# Mutating an antibody against tail protein X

The starting design is an antibody Fv that meets bacterial tail protein X with both chains.

Target: MTQAYLEHITKPGERWDLIAYRYYGNAKLLHHILKANPNMLCNPDRPVPLILEPGITLRIPVLEQAQIEAVRLPPWKQGAT

Starting design: VH: QVQLVQSGAEVKKPGSSVKVSCKASGGTFSLDAISWVRQAPGQGLEWMGWIFIVDDTPNYAQKFQGRVIITADESSNTAYMELNSLKSEDTAVYYCAKNPYTQLPDGDVMYGLYFDIWGQGTMVTVSS VL: DIVLTQTPLSLPVSLGDQASISCRSSQSLEHFFDDDQLHWYLQKPGQSPKLLIYKVSNRASGVPDRFSGSGSGTDFTLKISRVEAEDLGVYFCSQFPTIRSRTFGAGTKLELK

The predicted pose of the binder on its target:
């Protein structure tokens, strides 16, 4: 399946969590961006850098609205209609 | 060269629905991202939502969530915007617009975040 | 949500004048970094909007070099070095805050004195 991405070119001092907040409104969704940019992943023994080098082109995956909304709901609201 | 041609003007009553079409030509519709933007008389521009044709994924502005449905039909190269429960304040010109894109070496698609091609607009009037 | 404030709302000019249009984005406590996704559109009377400048300073295809965009942070400017009759209309700035939102300024009407 062809995947859709938005283009993001990093700026000085940007953070993975703030980029996720920028595009999704929720910093907790940063793992989707990490998965889409595997060349930014370190080996298991090293943490992913919190702050990015400037000038890097990132692929920002287009998420379904349900994916964005489900993460944002507190647990006691997920069953409510 | 890409063109977006929209359906004709509509007059609707409050409480009804409208479905506006946007037919693409001159490009590869299956790769397009199509947005819908409206402009009330004498007012500015208001984004309603978009759809990525490659994976049939719509995203809606919070204001329109629950009232707008954006779909696409690849066989006719046409995107649609349906707005339900119409009110008089929904009277506006409705535009479709597309983003530019680049195909990546692995076959995926990366989209710009601006609109390079716009449809001609469709006037929707909601009155009793 | 981000609010884009354009000034002025109306800009009367004579042909040949230099024109300058400002767009200022609001900052929430949660947005502290520069955003290069600031775009400009021109809507001529009776027409749909047309892309003019993308990503702050890049002219769209066919846009003459008398148009220039600049800015960073929250403050952005569109300049026209010598206004021509074909430049008259309403200019909108736009920003892409999230995947679920696009924000437009209220518009600046460039018109003859």
């Amino acid at each position: 399946m062809t995947q859709a991405y938005l283009e993001h070119i990093t700026k000085p001092g940007e953070r993975w969590d703030l980029i996720a907040y920028r595009y999704y409104g929720n910093a907790k969704l940063l793992h989707h961006i990490l998965k889409a940019n595997p060349n930014m992943l370190c080996n298991p023994d090293r943490p992913v850098p919190l702050i990015l080098e400037p000038g890097i082109t990132l692929r920002i995956p287009v998420l379904e609205q349900a994916q964005i909304e489900a993460v944002r709901l507190p647990p006691w609201k997920q069953g409510a209609t | 060269q890409v063109q977006l041609v929209q359906s004709g003007a509509e007059v609707k009553k409050p409480g009804s629905s409208v479905k506006v079409s946007c037919k693409a030509s001159g490009g590869t519709f299956s790769l397009d991202a199509i947005s819908w933007v409206r402009q009330a008389p004498g007012q500015g521009l208001e984004w309603m939502g978009w759809i990525f044709i490659v994976d049939d994924t719509p995203n809606y502005a919070q204001k329109f969530q629950g009232r707008v449905i954006i779909t696409a039909d690849e066989s006719s190269n046409t995107a649609y915007m349906e707005l339900n429960s119409l009110k008089s304040e929904d009277t506006a010109v409705y535009y479709c617009a597309k983003n530019p894109y680049t195909q990546l070496p692995d076959g995926d698609v990366m989209y710009g975040l601006y609109f390079d091609i716009w449809g001609q607009g469709t006037m929707v009037t909601v009155s009793s | 949500d981000i609010v884009l404030t354009q000034t002025p709302l109306s800009l009367p000019v004579s042909l040949g004048d230099q024109a300058s249009i400002s767009c200022r984005s609001s900052q929430s406590l949660e947005h502290f970094f520069d955003d290069d996704q600031l775009h400009w559109y021109l809507q001529k009377p009776g027409q749909s909007p047309k892309l003019l400048i993308y990503k702050v300073s890049n002219r769209a295809s066919g846009v003459p070099d008398r148009f220039s965009g600049s800015g960073s942070g929250t403050d952005f400017t569109l300049k026209i070095s010598r206004v021509e009759a074909e430049d008259l209309g309403v200019y909108f700035c736009s920003q892409f805050p999230t995947i679920r939102s696009r924000t437009f300024g209220a518009g600046t009407k460039l018109e003859l004195k």

Numbering is sequential along each chain. Antibody residues are marked heavy or light, and all others belong to the target.

In CDR-H3, heavy V109 and heavy Y111 pair their backbones with the target strand at Q3, Y5 and E7, while heavy D106 and heavy D108 form salt bridges with R59. Hydrophobic side chains from both chains gather around L6, and light-chain loops meet the helix bearing R22 and Y23.

Every structure and effect on binding here comes from computation, not experiment. Each mutant is built on and compared with the baseline, the best design so far.

## Heavy T57->L

Problem: Can I order heavy T57->L without expecting to lose binding?

Solution: Yes, predicted binding holds steady. The CDR-H2 threonine rests against loop residue E64, and leucine also reaches V62. The extra contact brings no clear benefit, so the baseline stays.

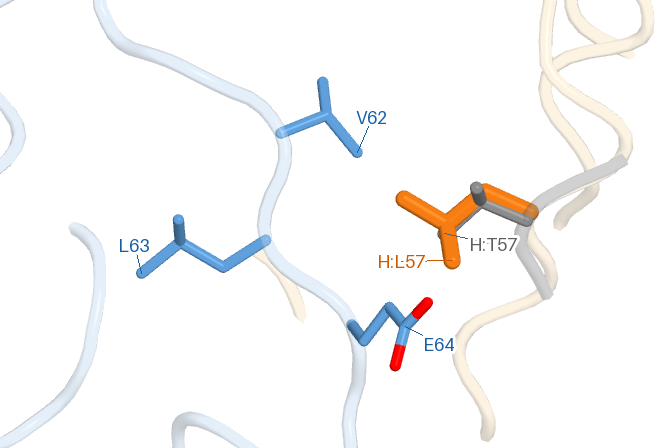
Heavy T57->L, with the old side chain gray, the new one orange, and target V62, L63 and E64 blue. Each close-up shows one of several predicted models, with close polar atoms joined by dashes; some don't hold up in repeat predictions, and the text doesn't count them.

## Light D35->E + R100->N

Problem: Is light D35->E + R100->N worth pursuing?

Solution: Not for binding, which is predicted to be unchanged. Light D35 loses its salt bridge to R22, and light R100 its bridge to E69. New contacts from light D34 to R22 and Y23 may compensate. Neither mutation is kept.

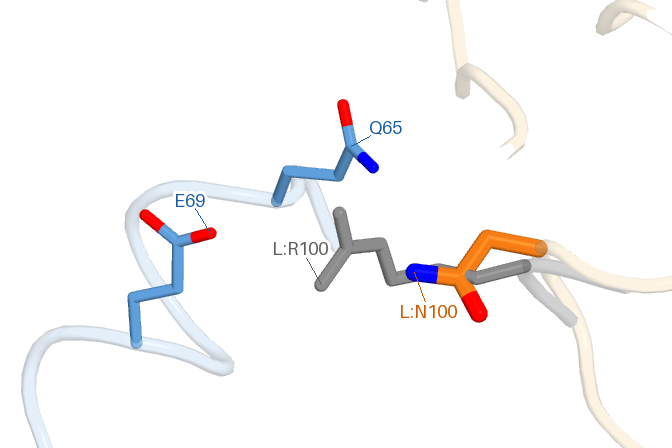
Light R100->N beside target Q65 and E69.

## Heavy N59->M

Problem: Would heavy N59->M bind any differently from the baseline?

Solution: Yes, it is predicted to bind more strongly. The CDR-H2 asparagine hydrogen-bonds to the L63 backbone, whereas methionine lies against E64, Q65 and I68, where a loop enters a helix. A flexible nonpolar side chain seems to suit this surface, and the mutant becomes the baseline.

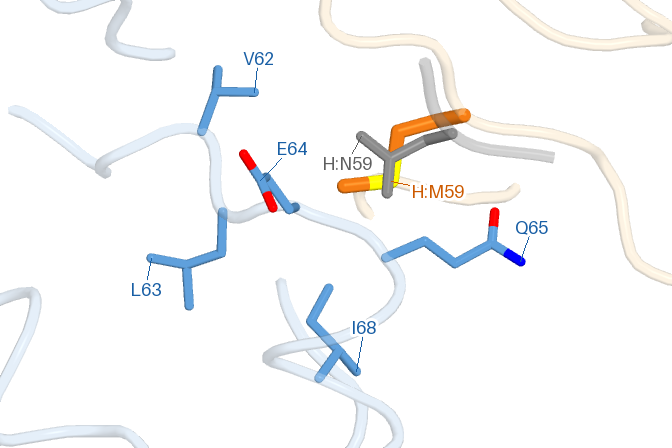
Heavy N59->M beside target L63, E64, Q65 and I68.

## Heavy L113->R

Problem: Which tag fits heavy L113->R: better, worse or tie?

Solution: Worse, by a large predicted margin. The CDR-H3 leucine sits against L6. Arginine gives that up and, although it hydrogen-bonds to Y23, brings positive charge close to R22. Lost packing and repulsion probably both hurt, so leucine stays.

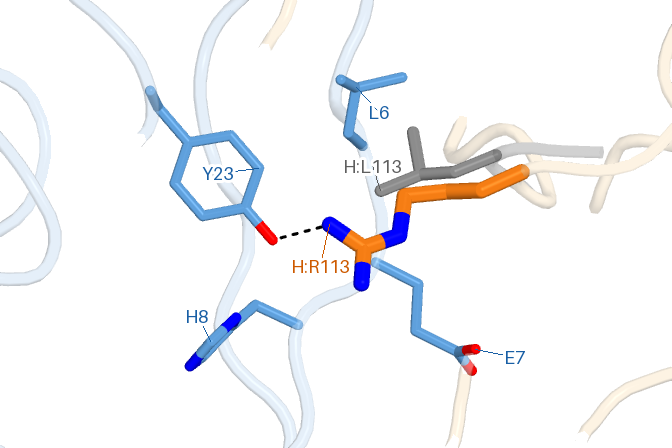
Heavy L113->R among target L6, E7, H8 and Y23.

## Light P97->L

Problem: Which is predicted to bind more tightly, light P97->L or the baseline?

Solution: The mutant, which becomes the new baseline. Both residues hydrogen-bond to R22 through their backbone, so direct contacts do not explain the gain. Removing proline may let CDR-L3 settle differently: light F96 gains packing against Y23 as light I99 loses it.

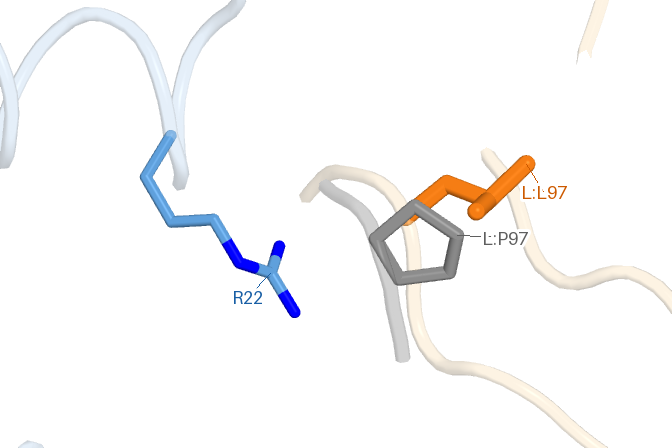
Light P97->L beside target R22.

## Light D36->S + I99->V

Problem: Is light D36->S + I99->V expected to bind more tightly than the baseline?

Solution: No, predicted binding is far weaker. Serine gives up the salt bridge to K11, and the shorter valine leaves L6 and V62 for Y23 and Y24. R22 also loses its bonds to light D35 and light F96. Either mutation could be responsible, and both are dropped.

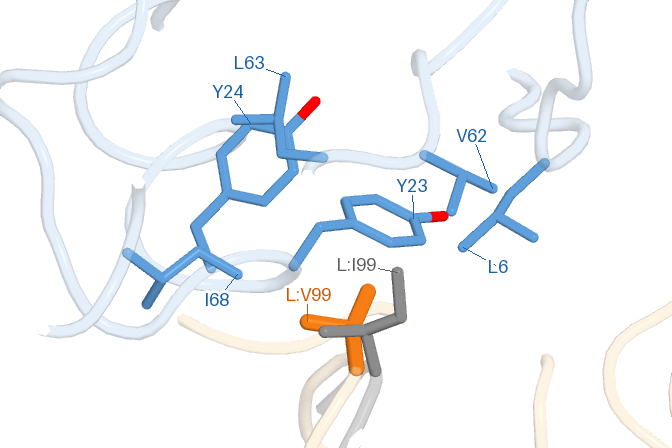
Light I99->V among target L6, Y23, Y24 and V62.

## Light F33->Y

Problem: Can I order light F33->Y without expecting weaker binding?

Solution: Yes, computed binding holds steady. In the baseline this CDR-L1 ring only grazes P12 and G13, and tyrosine similarly skims K11 and P12. The added hydroxyl seems to offer little, so phenylalanine stays.

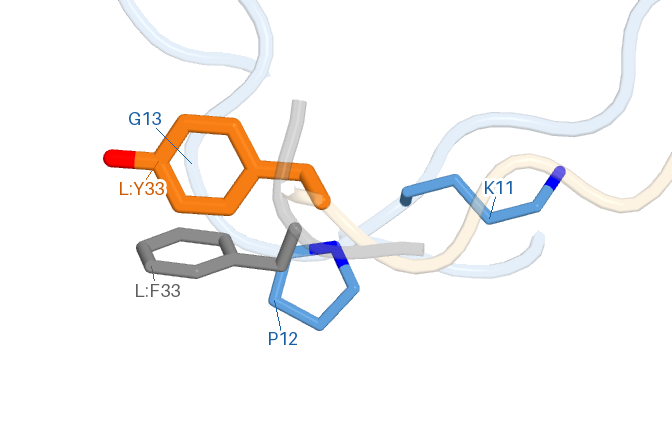
Light F33->Y near target K11, P12 and G13.

## Light F33->W

Problem: Is light F33->W worth pursuing?

Solution: Not for binding, as the prediction is about the same. Tryptophan trades faint contact with the P12 loop for no lasting contact, suggesting that ring size matters little here. The baseline stands.

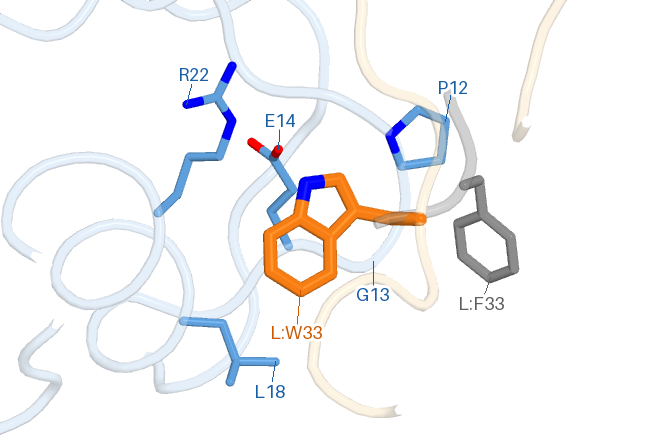
Light F33->W with target P12, G13, L18 and R22.

## Light L97->M

Problem: Would light L97->M change predicted binding?

Solution: No, essentially not. Methionine keeps the backbone hydrogen bond to R22. The tie fits the idea that losing proline mattered more than leucine's particular shape. Leucine is retained.

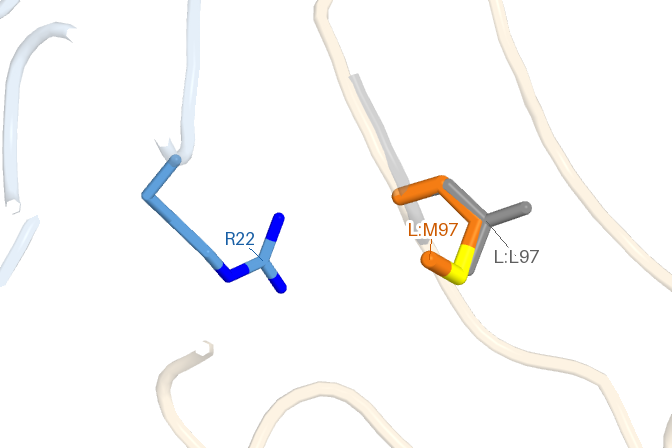
Light L97->M beside target R22.

## Light D35->E

Problem: Is light D35->E alone better, worse or a tie?

Solution: Worse, in the prediction. Glutamate keeps the charge but loses the salt bridge to R22, perhaps because its extra length misplaces the carboxylate. The earlier tie alongside light R100->N may reflect compensation or the different baseline. Aspartate stays.

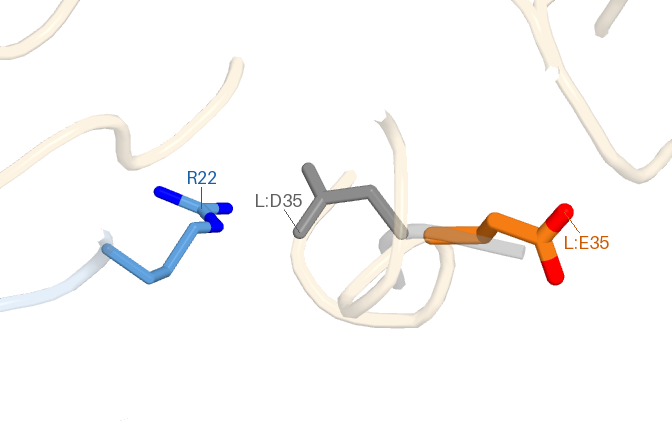
Light D35->E near target R22.

## Heavy G112->S + light R100->T

Problem: Which is expected to bind more tightly, heavy G112->S + light R100->T or the baseline?

Solution: The mutant, so both mutations are carried forward. Serine brushes E7, where the CDR-H3 glycine had no stable contact, and might stiffen the loop. Threonine keeps arginine's contact with Q65 but loses the salt bridge to E69, which now hydrogen-bonds to heavy Q65. Neither mutation can be credited alone.

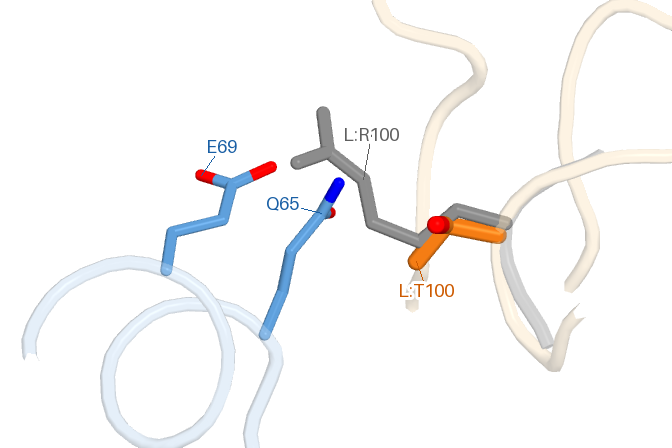
Light R100->T beside target Q65 and E69.

## Heavy F52->V

Problem: Does heavy F52->V tighten predicted binding?

Solution: No, it is essentially unchanged. The CDR-H2 ring presses against L6 and V62, while valine only just reaches A4 and V62. New packing elsewhere, including heavy T57 against E64, may offset the loss. Phenylalanine stays.

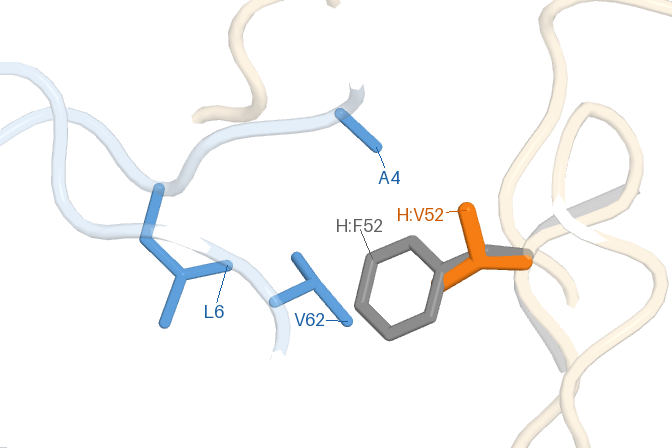
Heavy F52->V near target A4, L6 and V62.

## Heavy W50->M

Problem: Can I order heavy W50->M without expecting binding to suffer?

Solution: Yes, modelled binding holds steady. Methionine loses tryptophan's contact with L6, but other hydrophobic residues still surround that leucine, which may explain the tolerance. The baseline is unchanged.

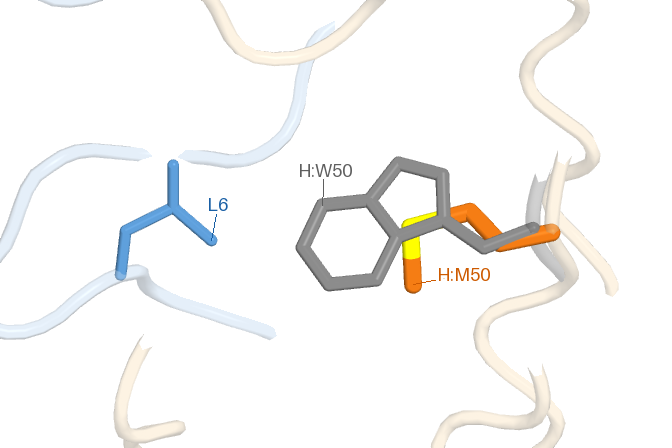
Heavy W50->M near target L6.

## Light F32->W + D34->K

Problem: Is light F32->W + D34->K worth pursuing?

Solution: Not for binding, which is computed to be similar. The aromatic contact moves from R22 to L18. Light position 34 scarcely meets K11 with either charge, which may be why the reversal is tolerated. Neither mutation is kept.

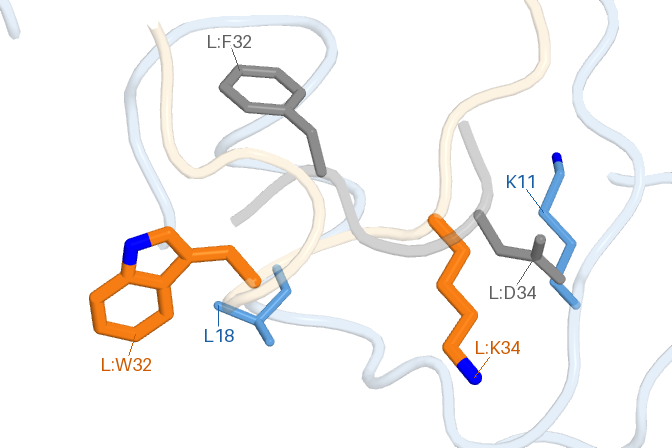
Light F32->W + D34->K near target K11 and L18, with the old binder laid onto the new pose.

## Heavy T57->S

Problem: Would heavy T57->S bind any differently from the baseline?

Solution: No, the prediction is essentially the same. Threonine now only skirts V62, L63 and E64, and serine still brushes the last two. The methyl group appears dispensable, but the baseline stays.

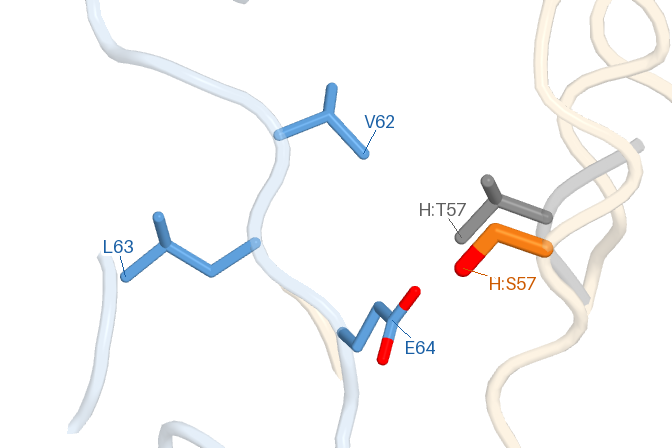
Heavy T57->S near target V62, L63 and E64.

## Heavy M110->W + light T98->L

Problem: Which tag fits heavy M110->W + light T98->L: better, worse or tie?

Solution: Worse, with a large predicted loss. Methionine spans target strand residues E7, T57 and R59, while tryptophan loses R59 and gains Y5 and L6. Leucine loosens the packing that threonine made against Y23 and Y24. Added bulk may fit poorly at either site, and both mutations are dropped.

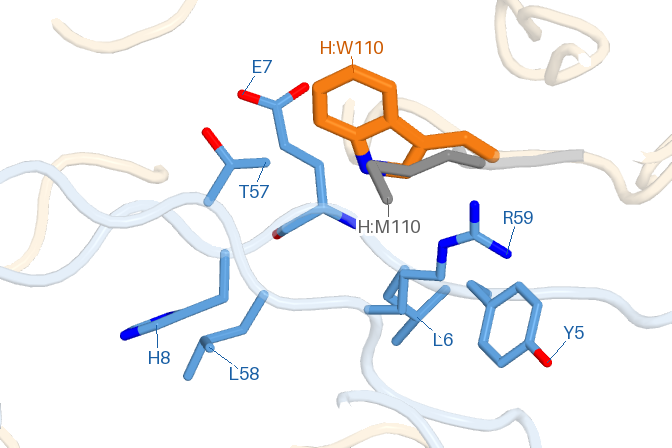
Heavy M110->W among target Y5, L6, E7, T57 and R59.

## The resulting design

The best design carries heavy N59->M + G112->S and light P97->L + R100->T, and is predicted to bind far better than the start.

Final design: VH: QVQLVQSGAEVKKPGSSVKVSCKASGGTFSLDAISWVRQAPGQGLEWMGWIFIVDDTPMYAQKFQGRVIITADESSNTAYMELNSLKSEDTAVYYCAKNPYTQLPDGDVMYSLYFDIWGQGTMVTVSS VL: DIVLTQTPLSLPVSLGDQASISCRSSQSLEHFFDDDQLHWYLQKPGQSPKLLIYKVSNRASGVPDRFSGSGSGTDFTLKISRVEAEDLGVYFCSQFLTITSRTFGAGTKLELK

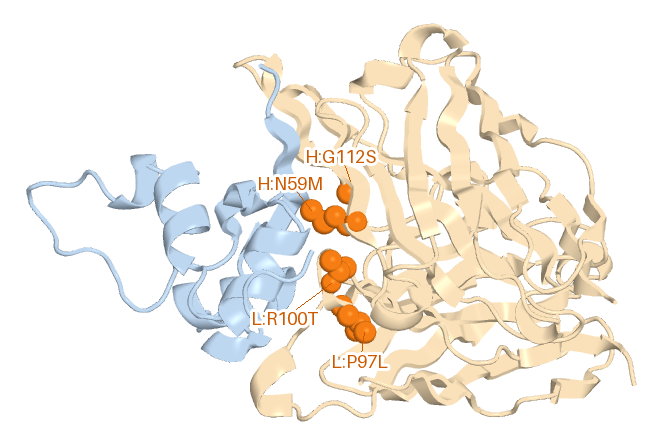
The final complex, with the target pale blue, the binder pale orange and the changed side chains as orange spheres.

## What this target wants

The predictions favor backbone pairing from heavy V109 and heavy Y111 along the Q3 to E7 strand, with hydrophobic cover over L6 from heavy L113, light F96 and light I99. Complementary charges surround this core: heavy D106 and heavy D108 meet R59, light D35 meets R22, light D36 meets K11, and light K55 meets E7.

They also favor methionine at heavy 59, leucine or methionine over proline at light 97, and heavy S112 together with light T100. Heavy 50, 52 and 57 and light 32 to 34 tolerate the substitutions tried, without gain.

They argue against arginine at heavy 113, near R22, and against lengthening light D35 alone. With less certainty about which position matters, they also disfavor shrinking light D36 and light I99 together, or enlarging heavy M110 and light T98 together.